# Reading an interface: a minibinder against a DUF892 family protein

The target is a DUF892 family protein from Thermoleophilia.

Target sequence: MARRPIDSYLNDHLAGATLGCDLAEHIRSMNEGTPLGEVMASVAAEIEKDRDTLRQLMQRLEISENRVKRAGGWVAEKVSRVKFSGLSSGEPELGTFMALEGLSLGIEGKADLWRALAQVTDEFAPVAALDLDELIARAESQRSVVERERMACARRALADS

Starting binder sequence: SIKEAYREGRREYDELAREIEESGIKDDADADYFKGKAESIVRRFPNADPIIIAVLKTIVELLS

This is the structural model for those sequences.
Amino acid sequence: MARRPIDSYLNDHLAGATLGCDLAEHIRSMNEGTPLGEVMASVAAEIEKDRDTLRQLMQRLEISENRVKRAGGWVAEKVSRVKFSGLSSGEPELGTFMALEGLSLGIEGKADLWRALAQVTDEFAPVAALDLDELIARAESQRSVVERERMACARRALADS
Amino acid sequence: SIKEAYREGRREYDELAREIEESGIKDDADADYFKGKAESIVRRFPNADPIIIAVLKTIVELLS
Repeated sequence: MARRPIDSYLNDHLAGATLGCDLAEHIRSMNEGTPLGEVMASVAAEIEKDRDTLRQLMQRLEISENRVKRAGGWVAEKVSRVKFSGLSSGEPELGTFMALEGLSLGIEGKADLWRALAQVTDEFAPVAALDLDELIARAESQRSVVERERMACARRALADS
Repeated sequence: SIKEAYREGRREYDELAREIEESGIKDDADADYFKGKAESIVRRFPNADPIIIAVLKTIVELLS
């Protein structure tokens, strides 16, 4: 049972961070042996580290995770959104481009999480213990790297000729 | 072919999505069922759309 608004907020972001990890790792695995693959290996490692930070924060806030509660709205809502998506219909370059876009937006969402938490450090001691300026800088750096890669493949993904 | 993998993986994903929408995930039996279905799709269609694969892997992790 979710008892506080922050519980629901952090659970939603943990699910998003998990998707970010899986997306970066999948891009890595499909591009093994290339520069993009090496960049995604680094990005995936950084995202996993930040997800661990979030998980530790949630433990210190005593936020319990029941897999049925975790799966409830988020899984159903995310499944619905992708079901109706018209993304990458069999075009691998567009698929990679859209995946990088999803990752870029997810990292920005992580930065938004840290910025929001910065507004409540006086309310929650475990939040005050985080180096939020550093976490924001990490997210900004990660997004910059992902955006560089996304721009590098945009012509291949979008141009018809 | 890659296009065929995308099409088949998408079809399987859409069917899973439909089942989740119809039944919901209400208890541990539902969680086990849908986790298994998601795992099966990832195993059979690893070259499907990267976003679909990532979502399926995340579903598996959240239902674990």

Every structure and change in binding described here is a computer prediction, not a measurement.

## Trial 1: R10K

Arg10, in the binder's first helix, hydrogen-bonds to the target backbone at Val82 and Lys83. What happens when lysine takes its place?

Result: Predicted binding is stronger, and R10K enters the baseline, the design on which the next trial builds. Lys10 keeps the positive charge and the bond to Lys83 but gives up the bond to Val82, so the contacts do not explain the gain.

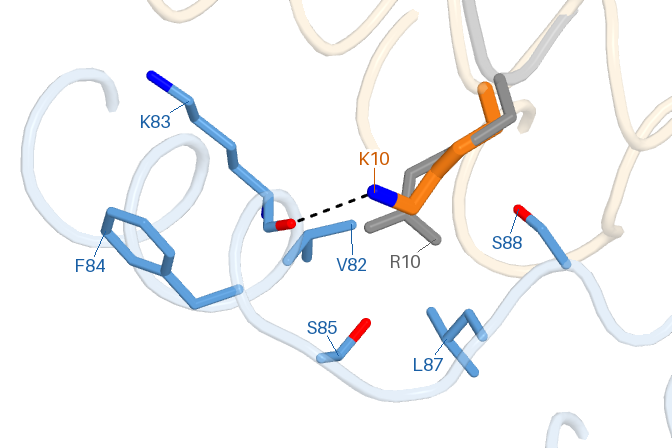
R10K beside target residues including Val82, Lys83 and Ser88, with the old side chain gray, the new one orange and the target's residues blue. These views use one predicted model apiece and draw its polar contacts as dashes; some don't hold up in repeat predictions, and the text doesn't count them.

## Trial 2: A31P

In the binder's second helix, Ala31 rests against the target's Arg67. How does proline fare here?

Result: Predicted binding is much weaker, so the baseline keeps alanine. Pro31 makes no lasting target contact, and the binder's Lys10 and Tyr13 lose their hydrogen bonds to the target backbone. Proline lacks the amide hydrogen that helps hold a helix together, so a local distortion may be shifting distant contacts.

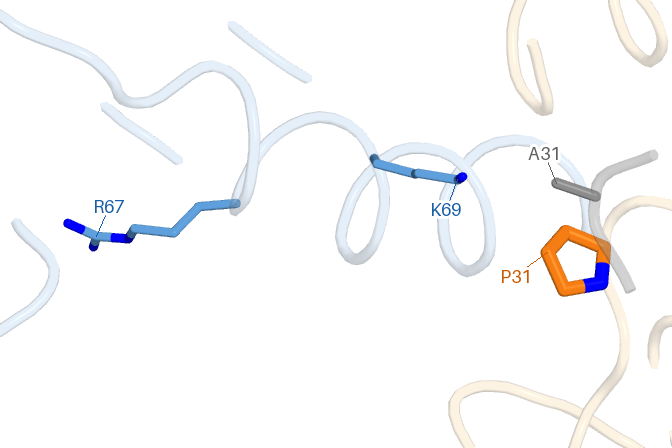
A31P with the target's Arg67 and Lys69.

## Trial 3: A54K/L63T

Both positions lie in the binder's third helix. Ala54 sits against the target's Asp22 and Leu23, while Leu63 touches target Ala71 and hydrogen-bonds through its backbone to Arg67. What do lysine and threonine bring?

Result: The pair gives far weaker predicted binding and is dropped. The binder cannot be placed reliably on the target, leaving its new contacts unknown. Lysine may be too long for alanine's space despite the nearby negative charge, although L63T could also contribute.

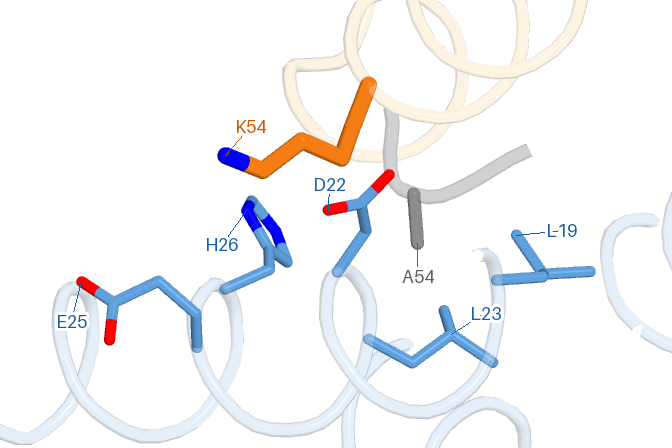
A54K near the target's Asp22, Leu23 and His26.

## Trial 4: Y6D/D27R/A31D

The binder's Tyr6, in the first helix, lies on the target loop at Ser88 and Gly90. Its loop residue Asp27 grazes target Val68, and its Ala31 meets target Arg67. How does changing the charge at all three play out?

Result: Binding is predicted to be much weaker, with no dependable bound arrangement, and the baseline stands. Losing the broad tyrosine ring is one plausible cause, but the three effects cannot be separated.

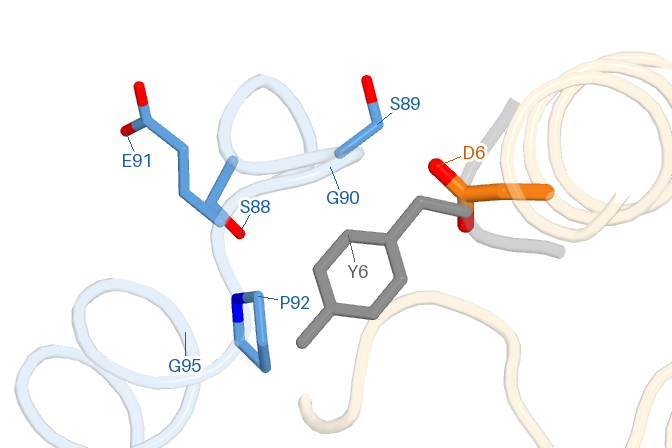
Y6D beside the target loop from Ser88 to Pro92.

## Trial 5: I2L/V55E

Ile2, early in the binder's first helix, touches target Pro92. Val55, in its third helix, touches target Lys78. What follows from an isomer of isoleucine at one site and an acid at the other?

Result: Predicted binding becomes far weaker, and neither replacement is kept. Leu2 still reaches Pro92, and Glu55 forms a salt bridge with Lys78. The binder's Lys10 and Tyr13, however, lose their bonds to the target backbone. The salt bridge may not repay the cost of stripping water from a charge in partly nonpolar surroundings, though V55E is not tested alone.

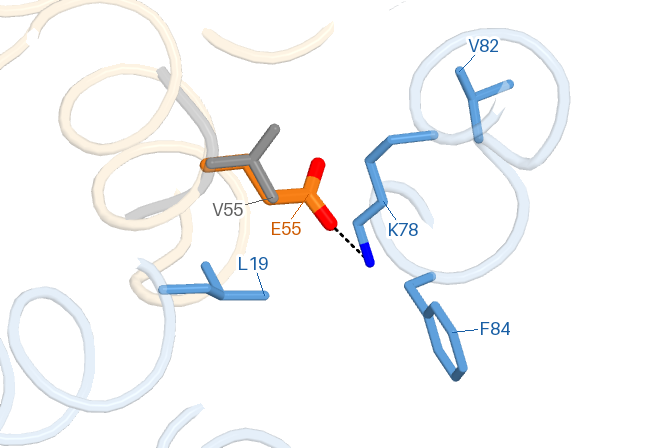
V55E among the target's Leu19, Lys78, Val82 and Phe84.

## Trial 6: K3F/E61L

Lys3, in the binder's first helix, contacts target Gly90 and forms a salt bridge with Glu91. Glu61, in its third helix, touches target Thr18 and sits near the similarly charged Asp22. What if both become hydrophobic?

Result: The baseline stays, because predicted binding is much weaker and the binder's position becomes uncertain. Any relief of repulsion from Asp22 seems to be outweighed, perhaps by the lost salt bridge or by exposing nonpolar side chains to water.

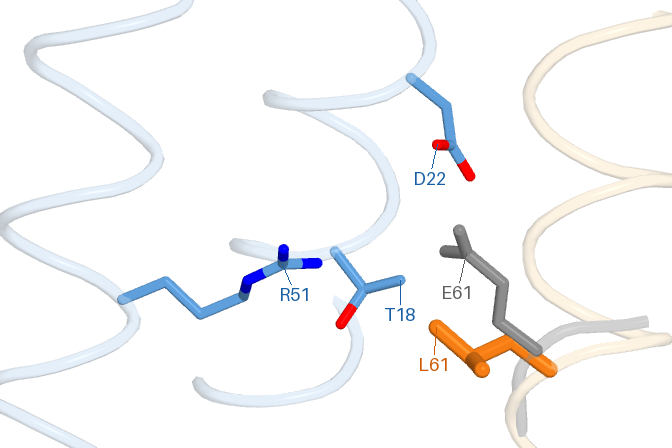
E61L with the target's Thr18, Asp22 and Arg51.

## Trial 7: Y6K/D49V/I51L

The binder's Tyr6 contacts target Ser88 and Gly90, and its loop residue Asp49 hydrogen-bonds to the Ser88 backbone. Ile51, in its third helix, nestles against target Met98 and Ala99. How does this region respond to lysine, valine and leucine?

Result: Much weaker predicted binding rules the set out. Lys6 only brushes target Pro92, Val49 meets target Leu87, and Leu51 shifts to target Leu23 and Phe84. The binder's Ile2 leaves Pro92 and its Lys3 loses the salt bridge. New nonpolar contacts apparently fail to make up for a disturbed hold on the target loop.

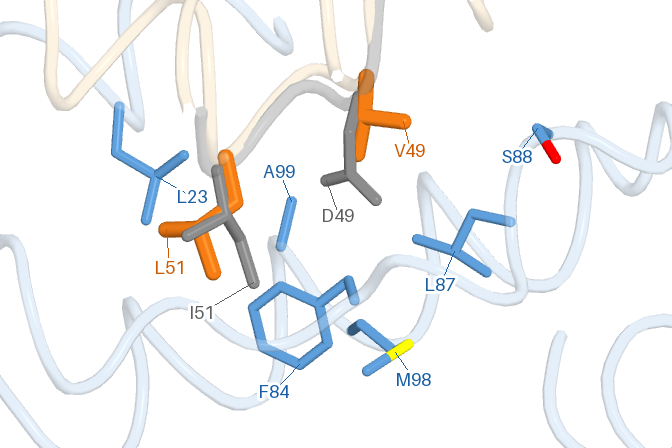
I51L and D49V near the target's Leu23, Phe84, Leu87, Ser88, Met98 and Ala99.

## Trial 8: I52Q/T58Y/L62I

Along the binder's third helix, Ile52 skims target Val82. Thr58 fits against target Thr18, Leu19 and Trp74 and hydrogen-bonds to Asp22. Leu62 touches target Ala15 and Trp74, with a bond from its backbone to Arg70. What comes of reshaping all three?

Result: Predicted binding is far weaker, no trustworthy complex emerges, and the set is discarded. Tyrosine may be too bulky for threonine's site, though either accompanying replacement could matter.

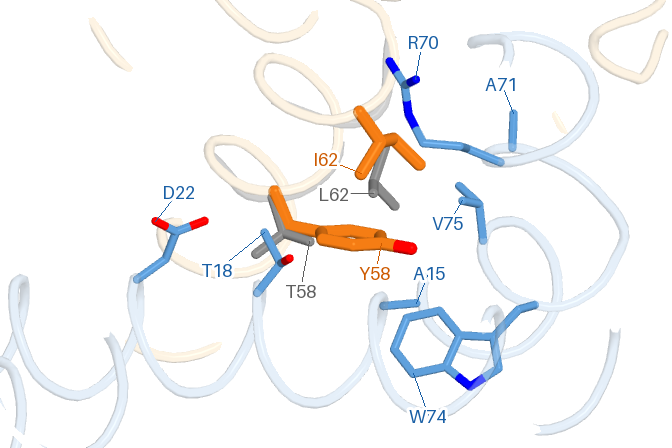
T58Y and L62I with target residues including Ala15, Thr18, Asp22 and Trp74.

## Trial 9: I2L/A17M/I25K

In the binder's first helix, Ile2 meets target Pro92 and Ala17 faces target Val79 and Lys83. Ile25, in the following loop, leans on target Val75. Do leucine, methionine and lysine suit these places?

Result: Together they make predicted binding much weaker and leave the binder's placement unresolved, so none is retained. Methionine might crowd a close approach between helices, and lysine puts a charge where a nonpolar contact was.

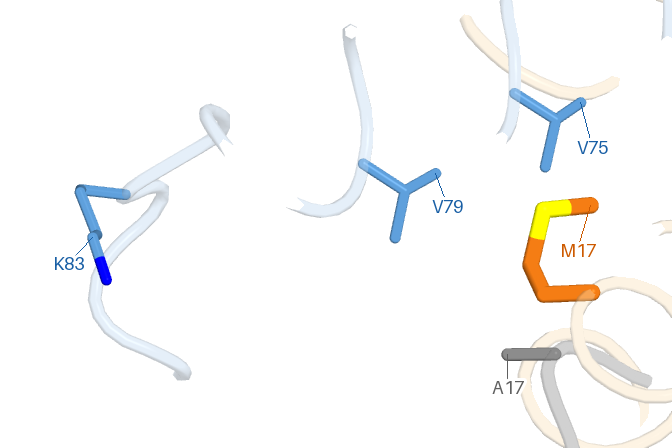
A17M facing the target's Val75, Val79 and Lys83.

## Trial 10: E21G/I25V/T58I

Glu21, in the binder's first helix, hydrogen-bonds to target Ser80 and pairs with the charge of Lys83. The binder's Ile25 touches target Val75, and its Thr58 bonds to target Asp22 beside Thr18, Leu19 and Trp74. What do glycine, valine and isoleucine do here?

Result: Binding comes out far weaker in the prediction, and the baseline is unchanged. The complex is too uncertain to read contacts from. Likely costs include the missing threonine hydroxyl and a glycine that both removes a charge and loosens a helix.

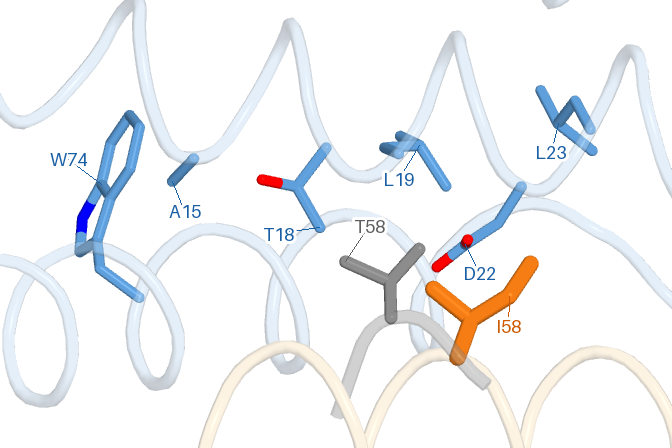
T58I among target residues including Thr18, Leu19, Asp22 and Trp74.

## Trial 11: Y13F/D30S/I59V

Tyr13, in the binder's first helix, hydrogen-bonds to the backbone of target Val79 and lies against Val82 and Lys83. Asp30, in its second helix, has no regular partner, and Ile59, in its third, touches target Val75. What is the effect of trimming each side chain?

Result: Predicted binding is stronger, and all three join the baseline. Phe13 rests on Val79 and Val82, Val59 keeps Val75, and Ser30 remains unengaged. Other contacts come and go, with binder Val55 gaining target Leu19. A plain aromatic ring may suit the valine-rich surface, but no single replacement can take the credit.

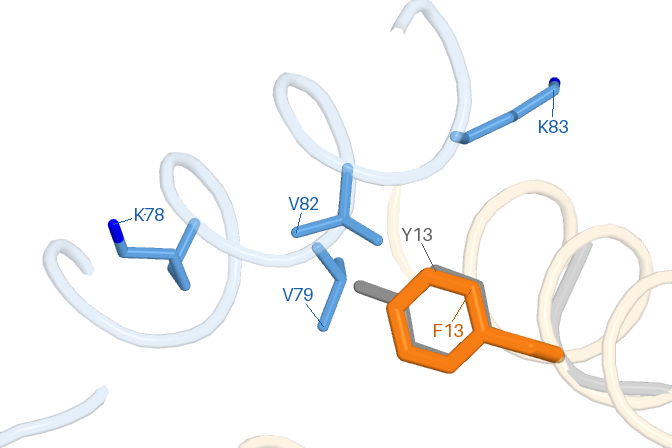
Y13F beside the target's Lys78, Val79, Val82 and Lys83.

## Trial 12: R11K/P46Y

Arg11, in the binder's first helix, makes no consistent target contact. Pro46, in the loop before its third helix, only just reaches target His26. How do lysine and tyrosine compare?

Result: Both are carried forward, as predicted binding is stronger. Tyr46 lies against target His26 and Met30 and hydrogen-bonds to His26 and Ser29. Nearby, binder Asn47 now touches Met30 and binder Lys57 bonds to His26. Since Lys11 stays out of the interface, tyrosine is the likelier contributor, although it is not tested separately.

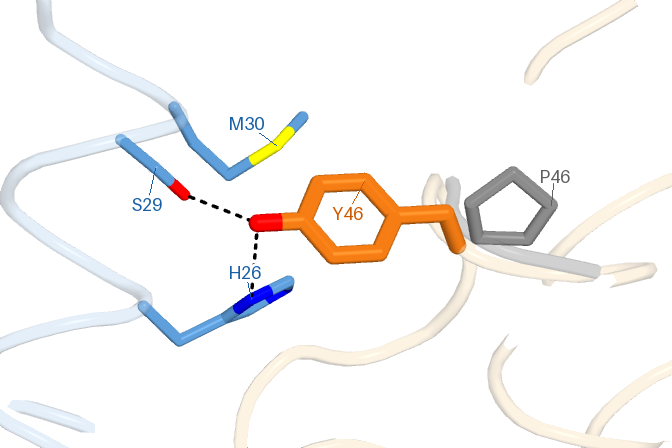
P46Y with the target's His26, Ser29 and Met30.

## Trial 13: K3N/Y6T/F13V

In the baseline's first helix, Lys3 and Tyr6 both touch target Gly90, while Phe13 covers target Val79, Val82 and Lys83. What happens with smaller side chains at all three?

Result: Predicted binding turns much weaker, and the set is left behind. Asn3 loses contact, Thr6 moves to target Ser89, and Val13 scarcely reaches Val79 and Val82. The binder's Ile2 also leaves target Pro92. This helix probably needs larger side chains to span the gap to the target.

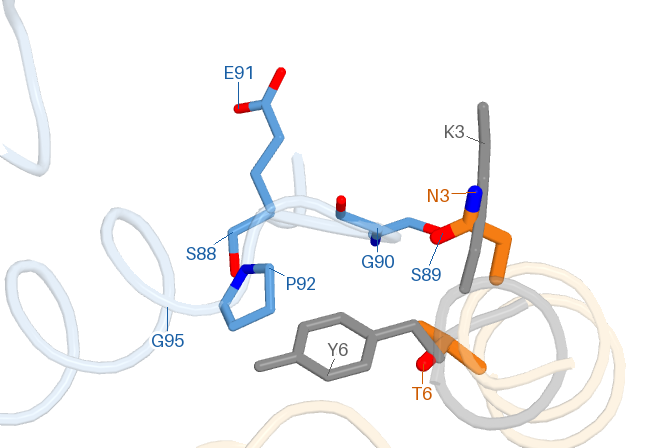
Y6T and K3N beside the target loop from Ser88 to Pro92.

## Trial 14: R7Y

Arg7 also belongs to the binder's first helix and has no persistent partner on the target. Does an aromatic ring change anything?

Result: Predicted binding is about the same, and the baseline keeps arginine. Tyr7 finds no partner either, which probably explains why so different a side chain matters so little.

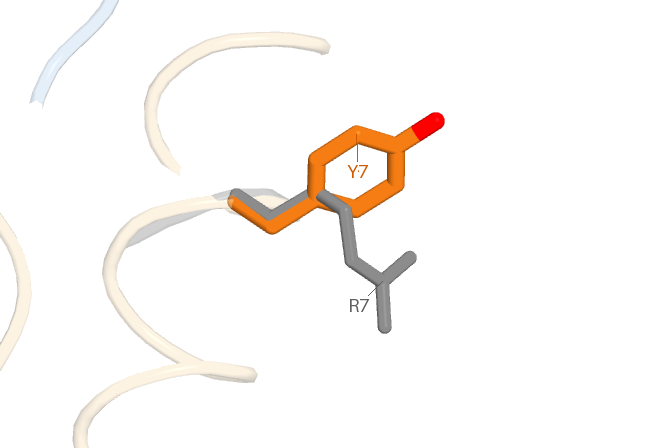
R7Y, with no target residue near enough to be drawn.

## Trial 15: R7K/D27N

The binder's Arg7 lies outside the interface, and its loop residue Asp27 lightly brushes target Val68. What do the related residues lysine and asparagine do?

Result: There is essentially no change in predicted binding, and neither is adopted. Lys7 stays clear of the target and Asn27 keeps the faint contact with Val68, suggesting that the negative charge at position 27 is dispensable.

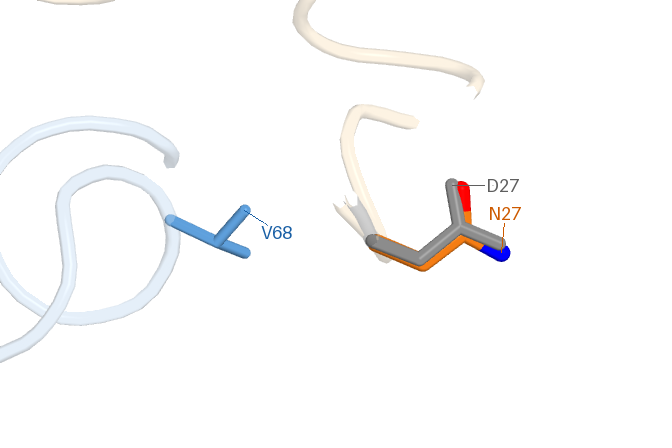
D27N near the target's Val68.

## Trial 16: P50N/K57H

Pro50 opens the binder's third helix against target Gly95 and Ala99. Farther along, Lys57 touches target Asp22 and hydrogen-bonds to His26. How do asparagine and histidine perform?

Result: The pair is rejected for far weaker predicted binding, with no settled position for the binder. Asparagine may fit poorly where a compact nonpolar ring sat, and histidine lacks lysine's reach and dependable charge. Either could be responsible.

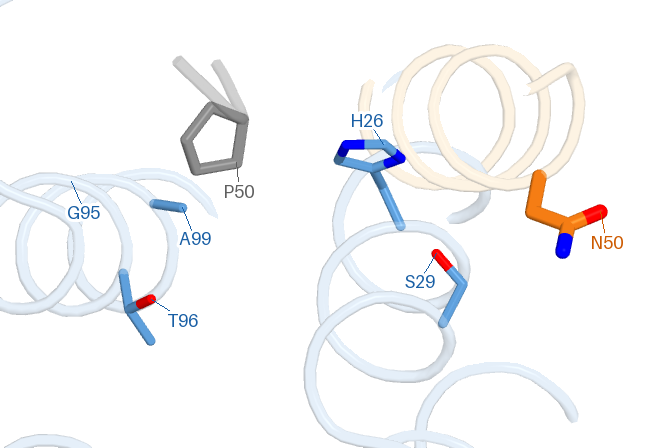
P50N, with the variant laid onto the earlier design's pose, near target residues including His26, Gly95 and Ala99.

## Trial 17: D27V

The binder's Asp27 makes only glancing contact with target Val68 from its loop. What if it becomes a branched, nonpolar valine?

Result: Predicted binding is weaker, so aspartate stays. Val27 gains contact with target Gly72, and other contacts rearrange: binder Ile20 reaches target Val75 and Val79, while binder Lys10, Asp14 and Ile25 lose target Ser88, Lys83 and Val75, respectively. Because asparagine is tolerated here, valine's shape or lack of polarity is a likelier cause than the lost charge.

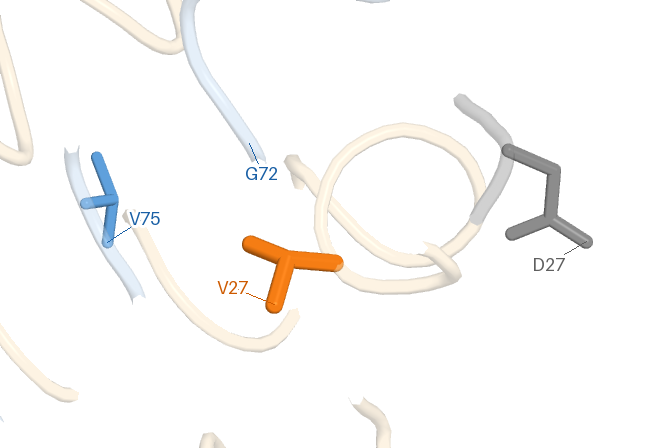
D27V, with the old binder laid onto the new pose, beside the target's Gly72 and Val75.

## The resulting design

The best design is the baseline from trial 12, carrying R10K/R11K/Y13F/D30S/P46Y/I59V. Its predicted binding is much stronger than that of the starting binder, and its interface is modelled with confidence.

Final binder sequence: SIKEAYREGKKEFDELAREIEESGIKDDASADYFKGKAESIVRRFYNADPIIIAVLKTVVELLS

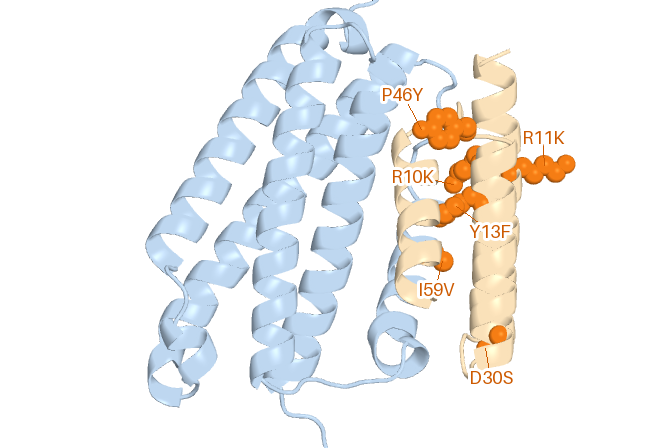
The whole final complex, with the target pale blue, the binder pale orange and the side chains that differ from the start as orange spheres.

## What this target wants from a binder

Along the binder's third helix, the predictions favor a close fit: nonpolar Pro50, Ile51, Ala54, Val55, Val59 and Leu62, with Lys57 and Thr58 supplying hydrogen bonds to the target's His26 and Asp22. In the preceding binder loop, they favor Tyr46, whose ring and polar groups engage target His26, Ser29 and Met30, and they retain Asp49 beside target Ser88.

On the binder's first helix, they favor aromatic rings at positions 6 and 13, facing the target's Gly90 loop and its Val79 and Val82 patch, along with lysine at 10 and a small residue at 17. Binder Ile25 covers target Val75, while binder Asp28 and Asp32 pair with target Arg67 around a small Ala31. Binder position 7 is tolerant, and position 27 appears to prefer a small polar residue.

The predictions argue against proline at 31 and valine at 27. More tentatively, because these replacements come in groups, they also argue against bulk at 17, 54 or 58, a negative charge at 55, and loss of the rings at 6 and 13. A new contact, even a salt bridge, can accompany weaker predicted binding when established contacts are lost elsewhere.